Researcher: The target is holo-[acyl-carrier-protein] synthase from a Gammaproteobacteria bacterium, and the binder is a nanobody.

Target sequence: MIAGMGVDLAEVSRFAILLSRFGYRAAEKILGVEERDQFSSASRQDVFIAKRWAVKEAFGKALGTGIAQGVTLPQIQVCYGSSGEPGLVFDGAAEQVLSARNIDRHYVSISDERLADGSTLVCAVVILERSS

Starting nanobody: QVQLVESGGGLVQAGGSLRLSCAASRSLFGNYLMGWYRQAPGKQRELVADIDDDGSTRYADSVKGRFTIARDNAKNTAYLQMNSLKPEDTAVYYCNALSIDEAGRELWGQGTQVTVSS

Predicted structure:
Amino acid sequence: MIAGMGVDLAEVSRFAILLSRFGYRAAEKILGVEERDQFSSASRQDVFIAKRWAVKEAFGKALGTGIAQGVTLPQIQVCYGSSGEPGLVFDGAAEQVLSARNIDRHYVSISDERLADGSTLVCAVVILERSS
Amino acid sequence: QVQLVESGGGLVQAGGSLRLSCAASRSLFGNYLMGWYRQAPGKQRELVADIDDDGSTRYADSVKGRFTIARDNAKNTAYLQMNSLKPEDTAVYYCNALSIDEAGRELWGQGTQVTVSS
Repeated sequence: MIAGMGVDLAEVSRFAILLSRFGYRAAEKILGVEERDQFSSASRQDVFIAKRWAVKEAFGKALGTGIAQGVTLPQIQVCYGSSGEPGLVFDGAAEQVLSARNIDRHYVSISDERLADGSTLVCAVVILERSS
Repeated sequence: QVQLVESGGGLVQAGGSLRLSCAASRSLFGNYLMGWYRQAPGKQRELVADIDDDGSTRYADSVKGRFTIARDNAKNTAYLQMNSLKPEDTAVYYCNALSIDEAGRELWGQGTQVTVSS
């Protein structure tokens, strides 16, 4: 049964600004260890980080608490399956909250769109599910 | 809505000092980069100094050794101590805050004039 659902929208240009001002420290504050390796080789680092941020915020909305109470953005890592399907891996407080709420499945969808003014908008959806 | 309010600008003789303050109208939670930019007439706005929430700082080459940025997170305030001022430092100084937790949302102050006379 569905335990929660969240959606988030992100403007890629804001993350380009973050990267220019914070440099790699933006990656450290948003991305987990595995994601940082991927970020380093990404052709569009601003799109890469915007997508991960949007997914993690959508996850926080699906929990109903936001990213709070010991849950941090790096604890929620975006991964991809063999068919390219997005998924999540958790550690720290994020993992503990899911265990405490008996949440054992999640579903992730990510899309982006280049707008008429040349900007890019990212949309991420997260659904959390508990079995029986 | 959070607003940034600058103070401490004014007229000072070359070699003098000023301390700028930038106070947020309510608490800033999460990860914020706070800093100062300046714009002289006919020039583009340029970074002067910034400081992130862990205390890491960055300075423009033109101000290194003369200016010091600090922040007081309890008061939601950033300070720019400007020593050994030069006529070239004359500009409108703007406070800026940039949030990671709010997807790079930027806040700008209205600016404070600093004038350094020779």

How does it sit on the target?

Modeller: It has no reliable placement. Every structure and outcome here is predicted by computation rather than measured. Numbering runs sequentially along each chain, without an antibody scheme.

Researcher: What does N31Q+A103Y+G104E do, in binding loops CDR1 and CDR3?

Modeller: This mutant ranks lower than the start. It lengthens an amide and replaces two small residues with an aromatic and an acid. Neither design docks convincingly, so contacts cannot explain the difference.

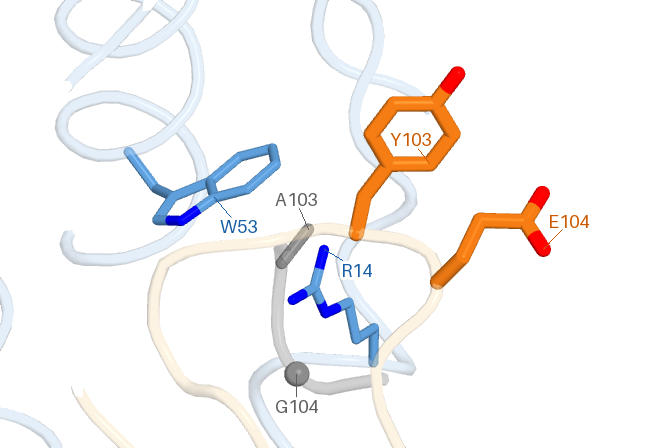
A103Y+G104E near target Arg14 and Trp53, with the old binder overlaid on the new pose, old side chains gray, new ones orange and target residues blue. The close-ups each come from a single predicted structure, whose polar contacts are dashed; the text counts only contacts that most of the models share.

Researcher: And L33G+S56I+A103G, one edit in each loop?

Modeller: It is superior by the score and becomes the incumbent, the design that further edits build on. A defined pose appears against a helical patch: binder Gly33 grazes target Arg21 and Phe22, Ile56 rests on target Arg25, and Gly103 makes a backbone hydrogen bond to target Arg14. Trimming two side chains may let the loops approach, though no edit is isolated.

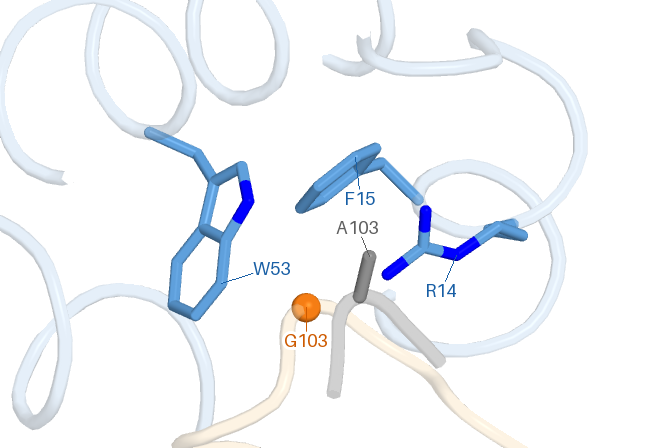
A103G with target Arg14, Phe15 and Trp53.

Researcher: What about L98R+D101L+E106Y, all in CDR3?

Modeller: The predicted effect is strongly negative, and the pose becomes uncertain. Binder Leu98 lies against target Ile17, Leu18, Arg21 and Phe22, whereas Asp101 and Glu106 make only glancing contacts. Arginine plausibly suits that greasy, positively charged spot poorly, but the other edits may contribute.

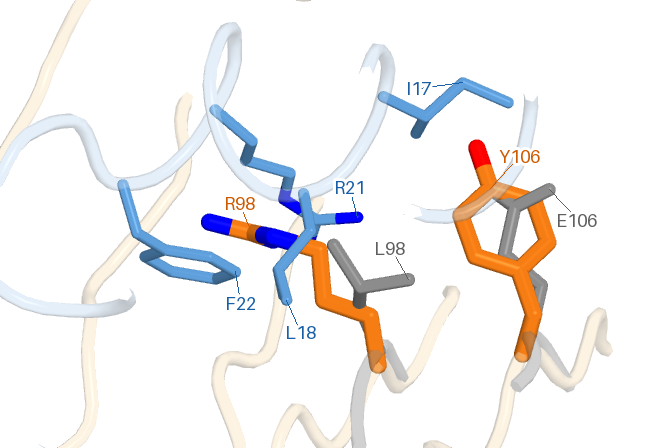
L98R+E106Y overlaid on the earlier pose, with target Ile17, Leu18, Arg21 and Phe22.

Researcher: How does I56L+N96R+G104K fare?

Modeller: It ranks far lower, with no dependable placement. In the incumbent, Ile56 meets target Arg25, CDR3's Asn96 hydrogen-bonds to target Arg21, and Gly104 brushes target Arg14 and Leu18. Two new positive charges facing arginines could be repelled.

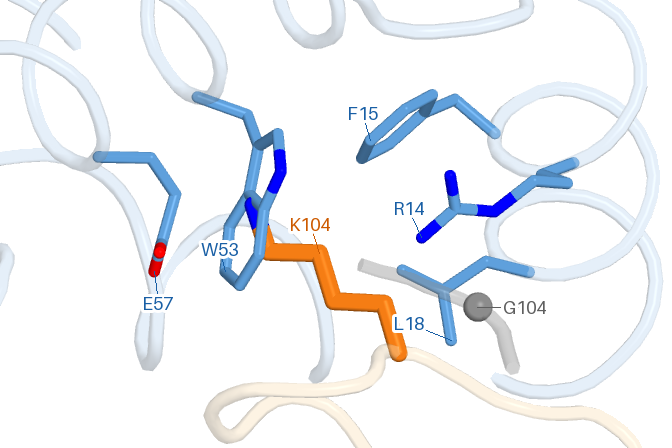
G104K overlaid on the earlier pose, with target Arg14, Phe15, Leu18, Trp53 and Glu57.

Researcher: And G103M alone?

Modeller: That is predicted to be damaging. Glycine's backbone hydrogen bond to target Arg14 gives way to an unsettled pose, suggesting that this part of CDR3 needs compactness or glycine's backbone freedom.

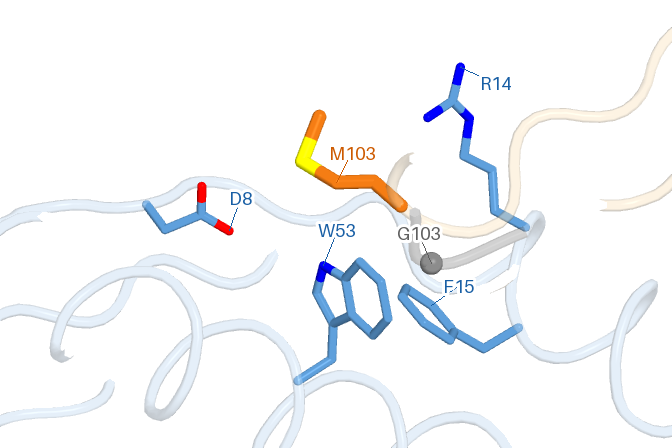
G103M with target Asp8, Arg14, Phe15 and Trp53.

Researcher: What does L98I do?

Modeller: The modelled interaction gets stronger, and the edit is carried forward. Isoleucine touches the same target residues as leucine: Ile17, Leu18, Arg21 and Phe22. It branches closer to the backbone, but the contacts do not explain the gain.

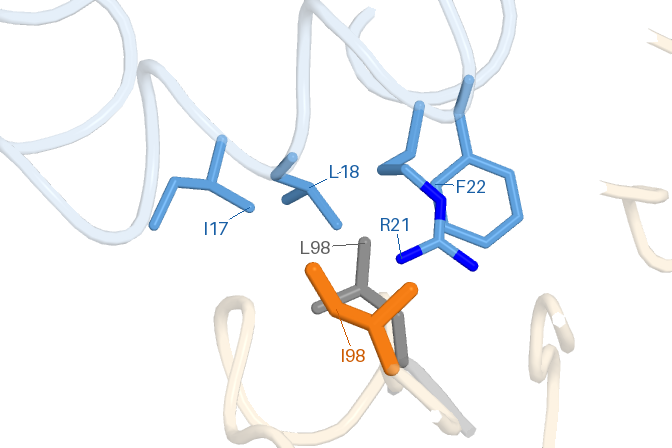
L98I with target Ile17, Leu18, Arg21 and Phe22.

Researcher: How about G103P?

Modeller: It is far inferior by the score, and cannot be placed reliably. Proline restricts the backbone and lacks an amide hydrogen, so it may prevent the loop shape that lets Gly103 bond to target Arg14.

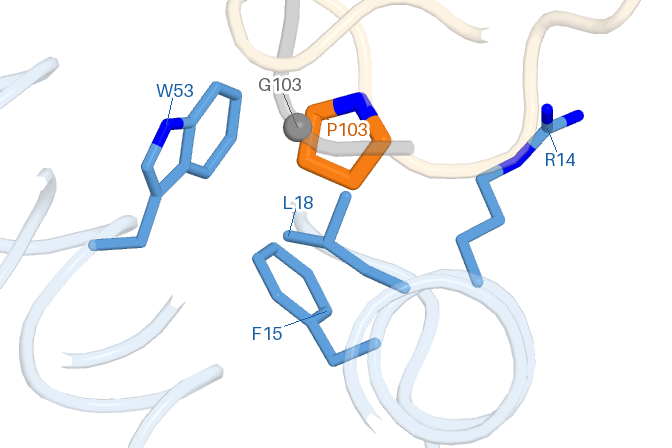
G103P with target Arg14, Phe15, Leu18 and Trp53.

Researcher: And I98G?

Modeller: It is predicted to be tolerated, ranking about level, so the incumbent keeps Ile98. Glycine gives up isoleucine's packing and only skims target Arg21 and Phe22. Meanwhile, target Lys29 trades its hydrogen bond and packing with binder Asn31 for a salt bridge with binder Asp101. That may compensate; either way, bulk at 98 appears dispensable.

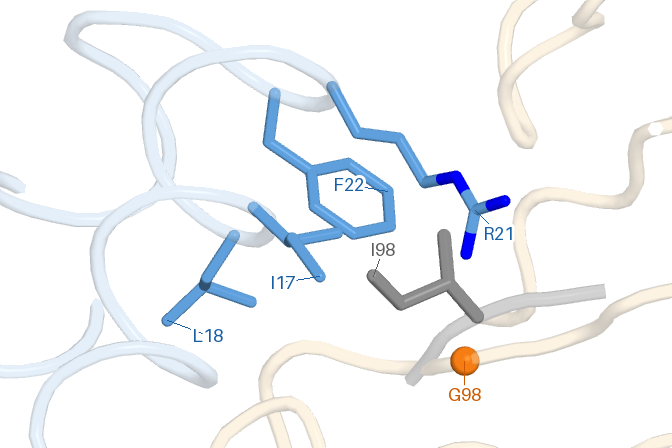
I98G with target Ile17, Leu18, Arg21 and Phe22.

Researcher: What happens with D54E+I98D+E106Y?

Modeller: This mutant ranks lower. In CDR2, Glu54 retains the salt bridge to target Arg25 and adds packing there. Asp98 keeps only target Arg21 of isoleucine's partners, while Tyr106 settles against target Arg14 and Ile17. Other contacts form, but binder Asn31 lets go of target Lys29. A carboxylate beside the hydrophobic patch may be costly, though the edits cannot be separated.

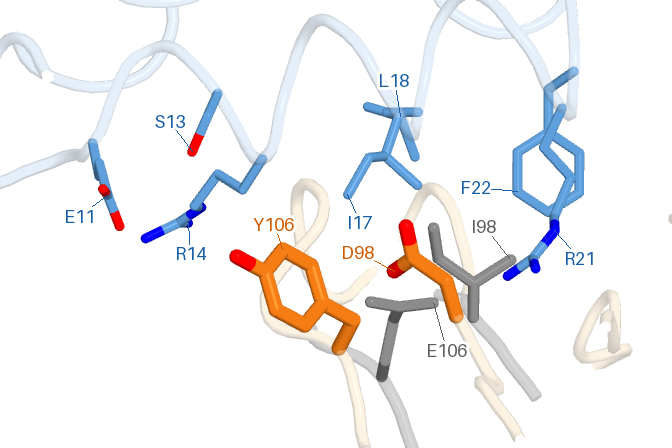
I98D+E106Y with target residues including Arg14, Ile17, Leu18, Arg21 and Phe22.

Researcher: And M34L+R58T+G104S?

Modeller: The modelled interaction gets much weaker, leaving no trustworthy pose. In the incumbent's CDR2, Arg58 hydrogen-bonds to target Ser20, including its backbone, despite sitting near the like charge of target Arg21. Met34 in CDR1 and Gly104 touch the target only lightly. Threonine may be too short to preserve those bonds, or the other edits may disturb the loops.

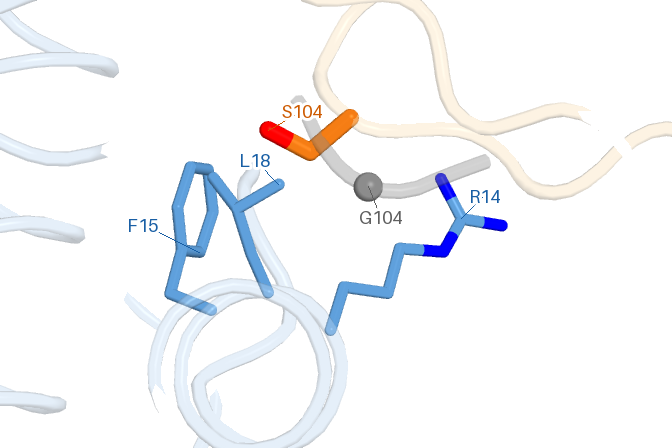
G104S with target Arg14, Phe15 and Leu18.

Researcher: What about R58K+I98L+G103A?

Modeller: The predicted effect is negative. Lys58 bonds to the backbone of target Arg21 instead of Ser20, and Leu98 keeps isoleucine's partners. Ala103 leans on target Phe15 and Trp53 but loses the bond to Arg14, and binder Asn31 loses its bond to target Lys29. Undoing the favorable L98I probably accounts for some of the decline.

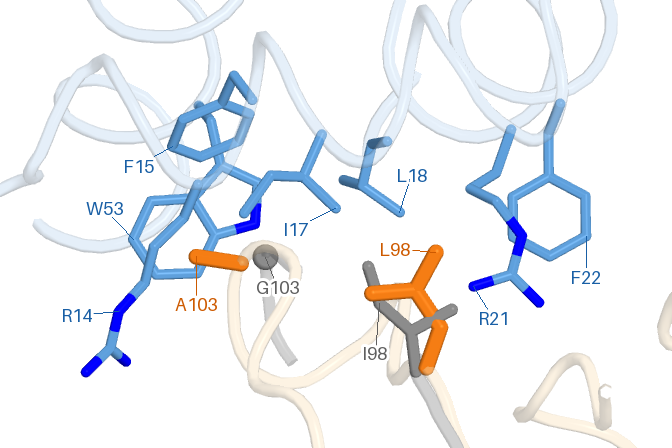
I98L+G103A with target Arg14, Phe15, Ile17, Leu18, Arg21, Phe22 and Trp53.

Researcher: How does I100L, in CDR3, compare?

Modeller: It is inferior by the score. Ile100 nestles among target Leu18, Phe22, Lys29 and Ile30; leucine gains Ala26 but loses Phe22 and Ile30. Binder Asn31 also releases target Lys29, and framework Tyr37 replaces binder Asp50 in packing against target Arg21. Both side chains are hydrophobic and equal in size, so shape seems to matter.

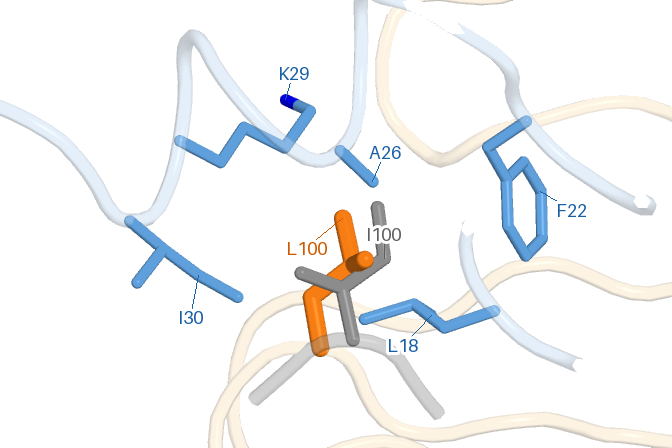
I100L with target Leu18, Phe22, Ala26, Lys29 and Ile30.

Researcher: And I98N+S99Y+E102T?

Modeller: That is predicted to be severely damaging, with no clear docking position. It puts a polar amide at the hydrophobic patch, enlarges Ser99 where it skims target Leu18, and replaces Glu102, which makes a backbone hydrogen bond to target Arg14. Any of these could unsettle CDR3.

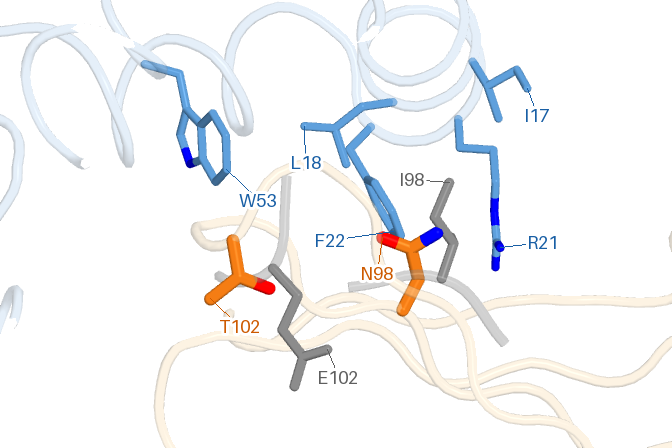
I98N+E102T with target Ile17, Leu18, Arg21, Phe22 and Trp53.

Researcher: What does R58K+D101A+E106Q do?

Modeller: It ranks far higher and becomes the incumbent. Lys58 bonds to the backbones of target Ser20 and Arg21 and lies against Arg21, without arginine's close approach of like charges. Gln106 hydrogen-bonds to that same Arg21, which glutamate hardly reaches. Ala101 brushes target Trp53 and Glu57, whereas aspartate has no consistent partner; removing an acid near Glu57 may help.

Binder Tyr32 also gains packing on target Leu18, Phe22 and Ala26, while Asn31 leaves target Lys29 and Ile98 stops packing against target Arg21. The credit belongs to the combination, especially as R58K also appears in a lower-ranked mutant.

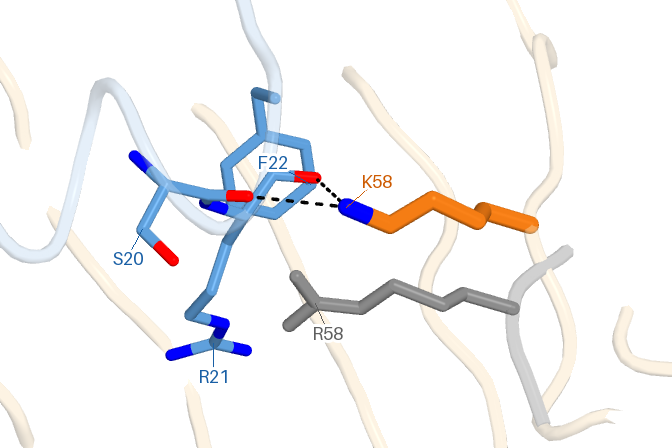
R58K with target Ser20, Arg21 and Phe22.

Researcher: And G33H, in CDR1?

Modeller: The predicted effect is strongly negative. Histidine presses against target Phe22, which glycine only grazes, but neighboring binder Tyr32 loses its packing on target Leu18, Phe22 and Ala26. The new ring seems to displace a more useful one.

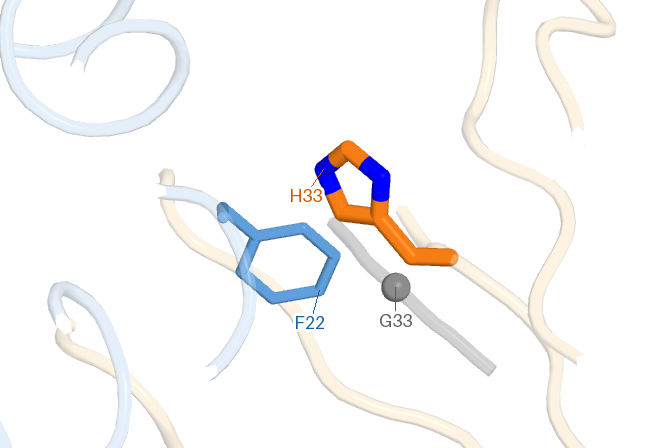
G33H with target Phe22.

Researcher: Which design ranks best overall?

Modeller: The one carrying L33G+S56I+R58K+L98I+D101A+A103G+E106Q. It ranks far above the start, and its interface is predicted with confidence.

Final sequence: QVQLVESGGGLVQAGGSLRLSCAASRSLFGNYGMGWYRQAPGKQRELVADIDDDGITKYADSVKGRFTIARDNAKNTAYLQMNSLKPEDTAVYYCNAISIAEGGRQLWGQGTQVTVSS

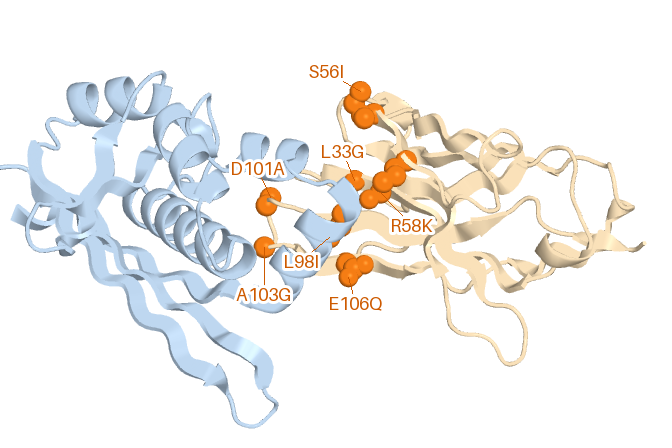
The whole final complex, with the target pale blue, the binder pale orange and side chains that differ from the start as orange spheres.

Researcher: What does this target want from a binder?

Modeller: The predictions favor hydrophobic packing bordered by acidic and polar groups. Binder Tyr32, Ile98 and Ile100 cover the patch around target Leu18 and Phe22. Isoleucine is preferred to leucine at both 98 and 100, although 98 also tolerates glycine.

Binder Asp50, Asp52, Asp53 and Asp54 supply salt bridges to target Arg21, Arg25 and Lys29, though none is tested alone, and Ile56 lies along Arg25. Target Arg21 also receives packing from binder Tyr37 and hydrogen bonds from the neutral amides Asn96 and Gln106, while the long Lys58 reaches the target backbone.

The predictions favor keeping glycine at binder positions 33 and 103, avoiding histidine at the former and methionine or proline at the latter. Less certainly, since the evidence comes from combined edits, they discourage positive charges at 96, 98 and 104, and aspartate or asparagine at 98.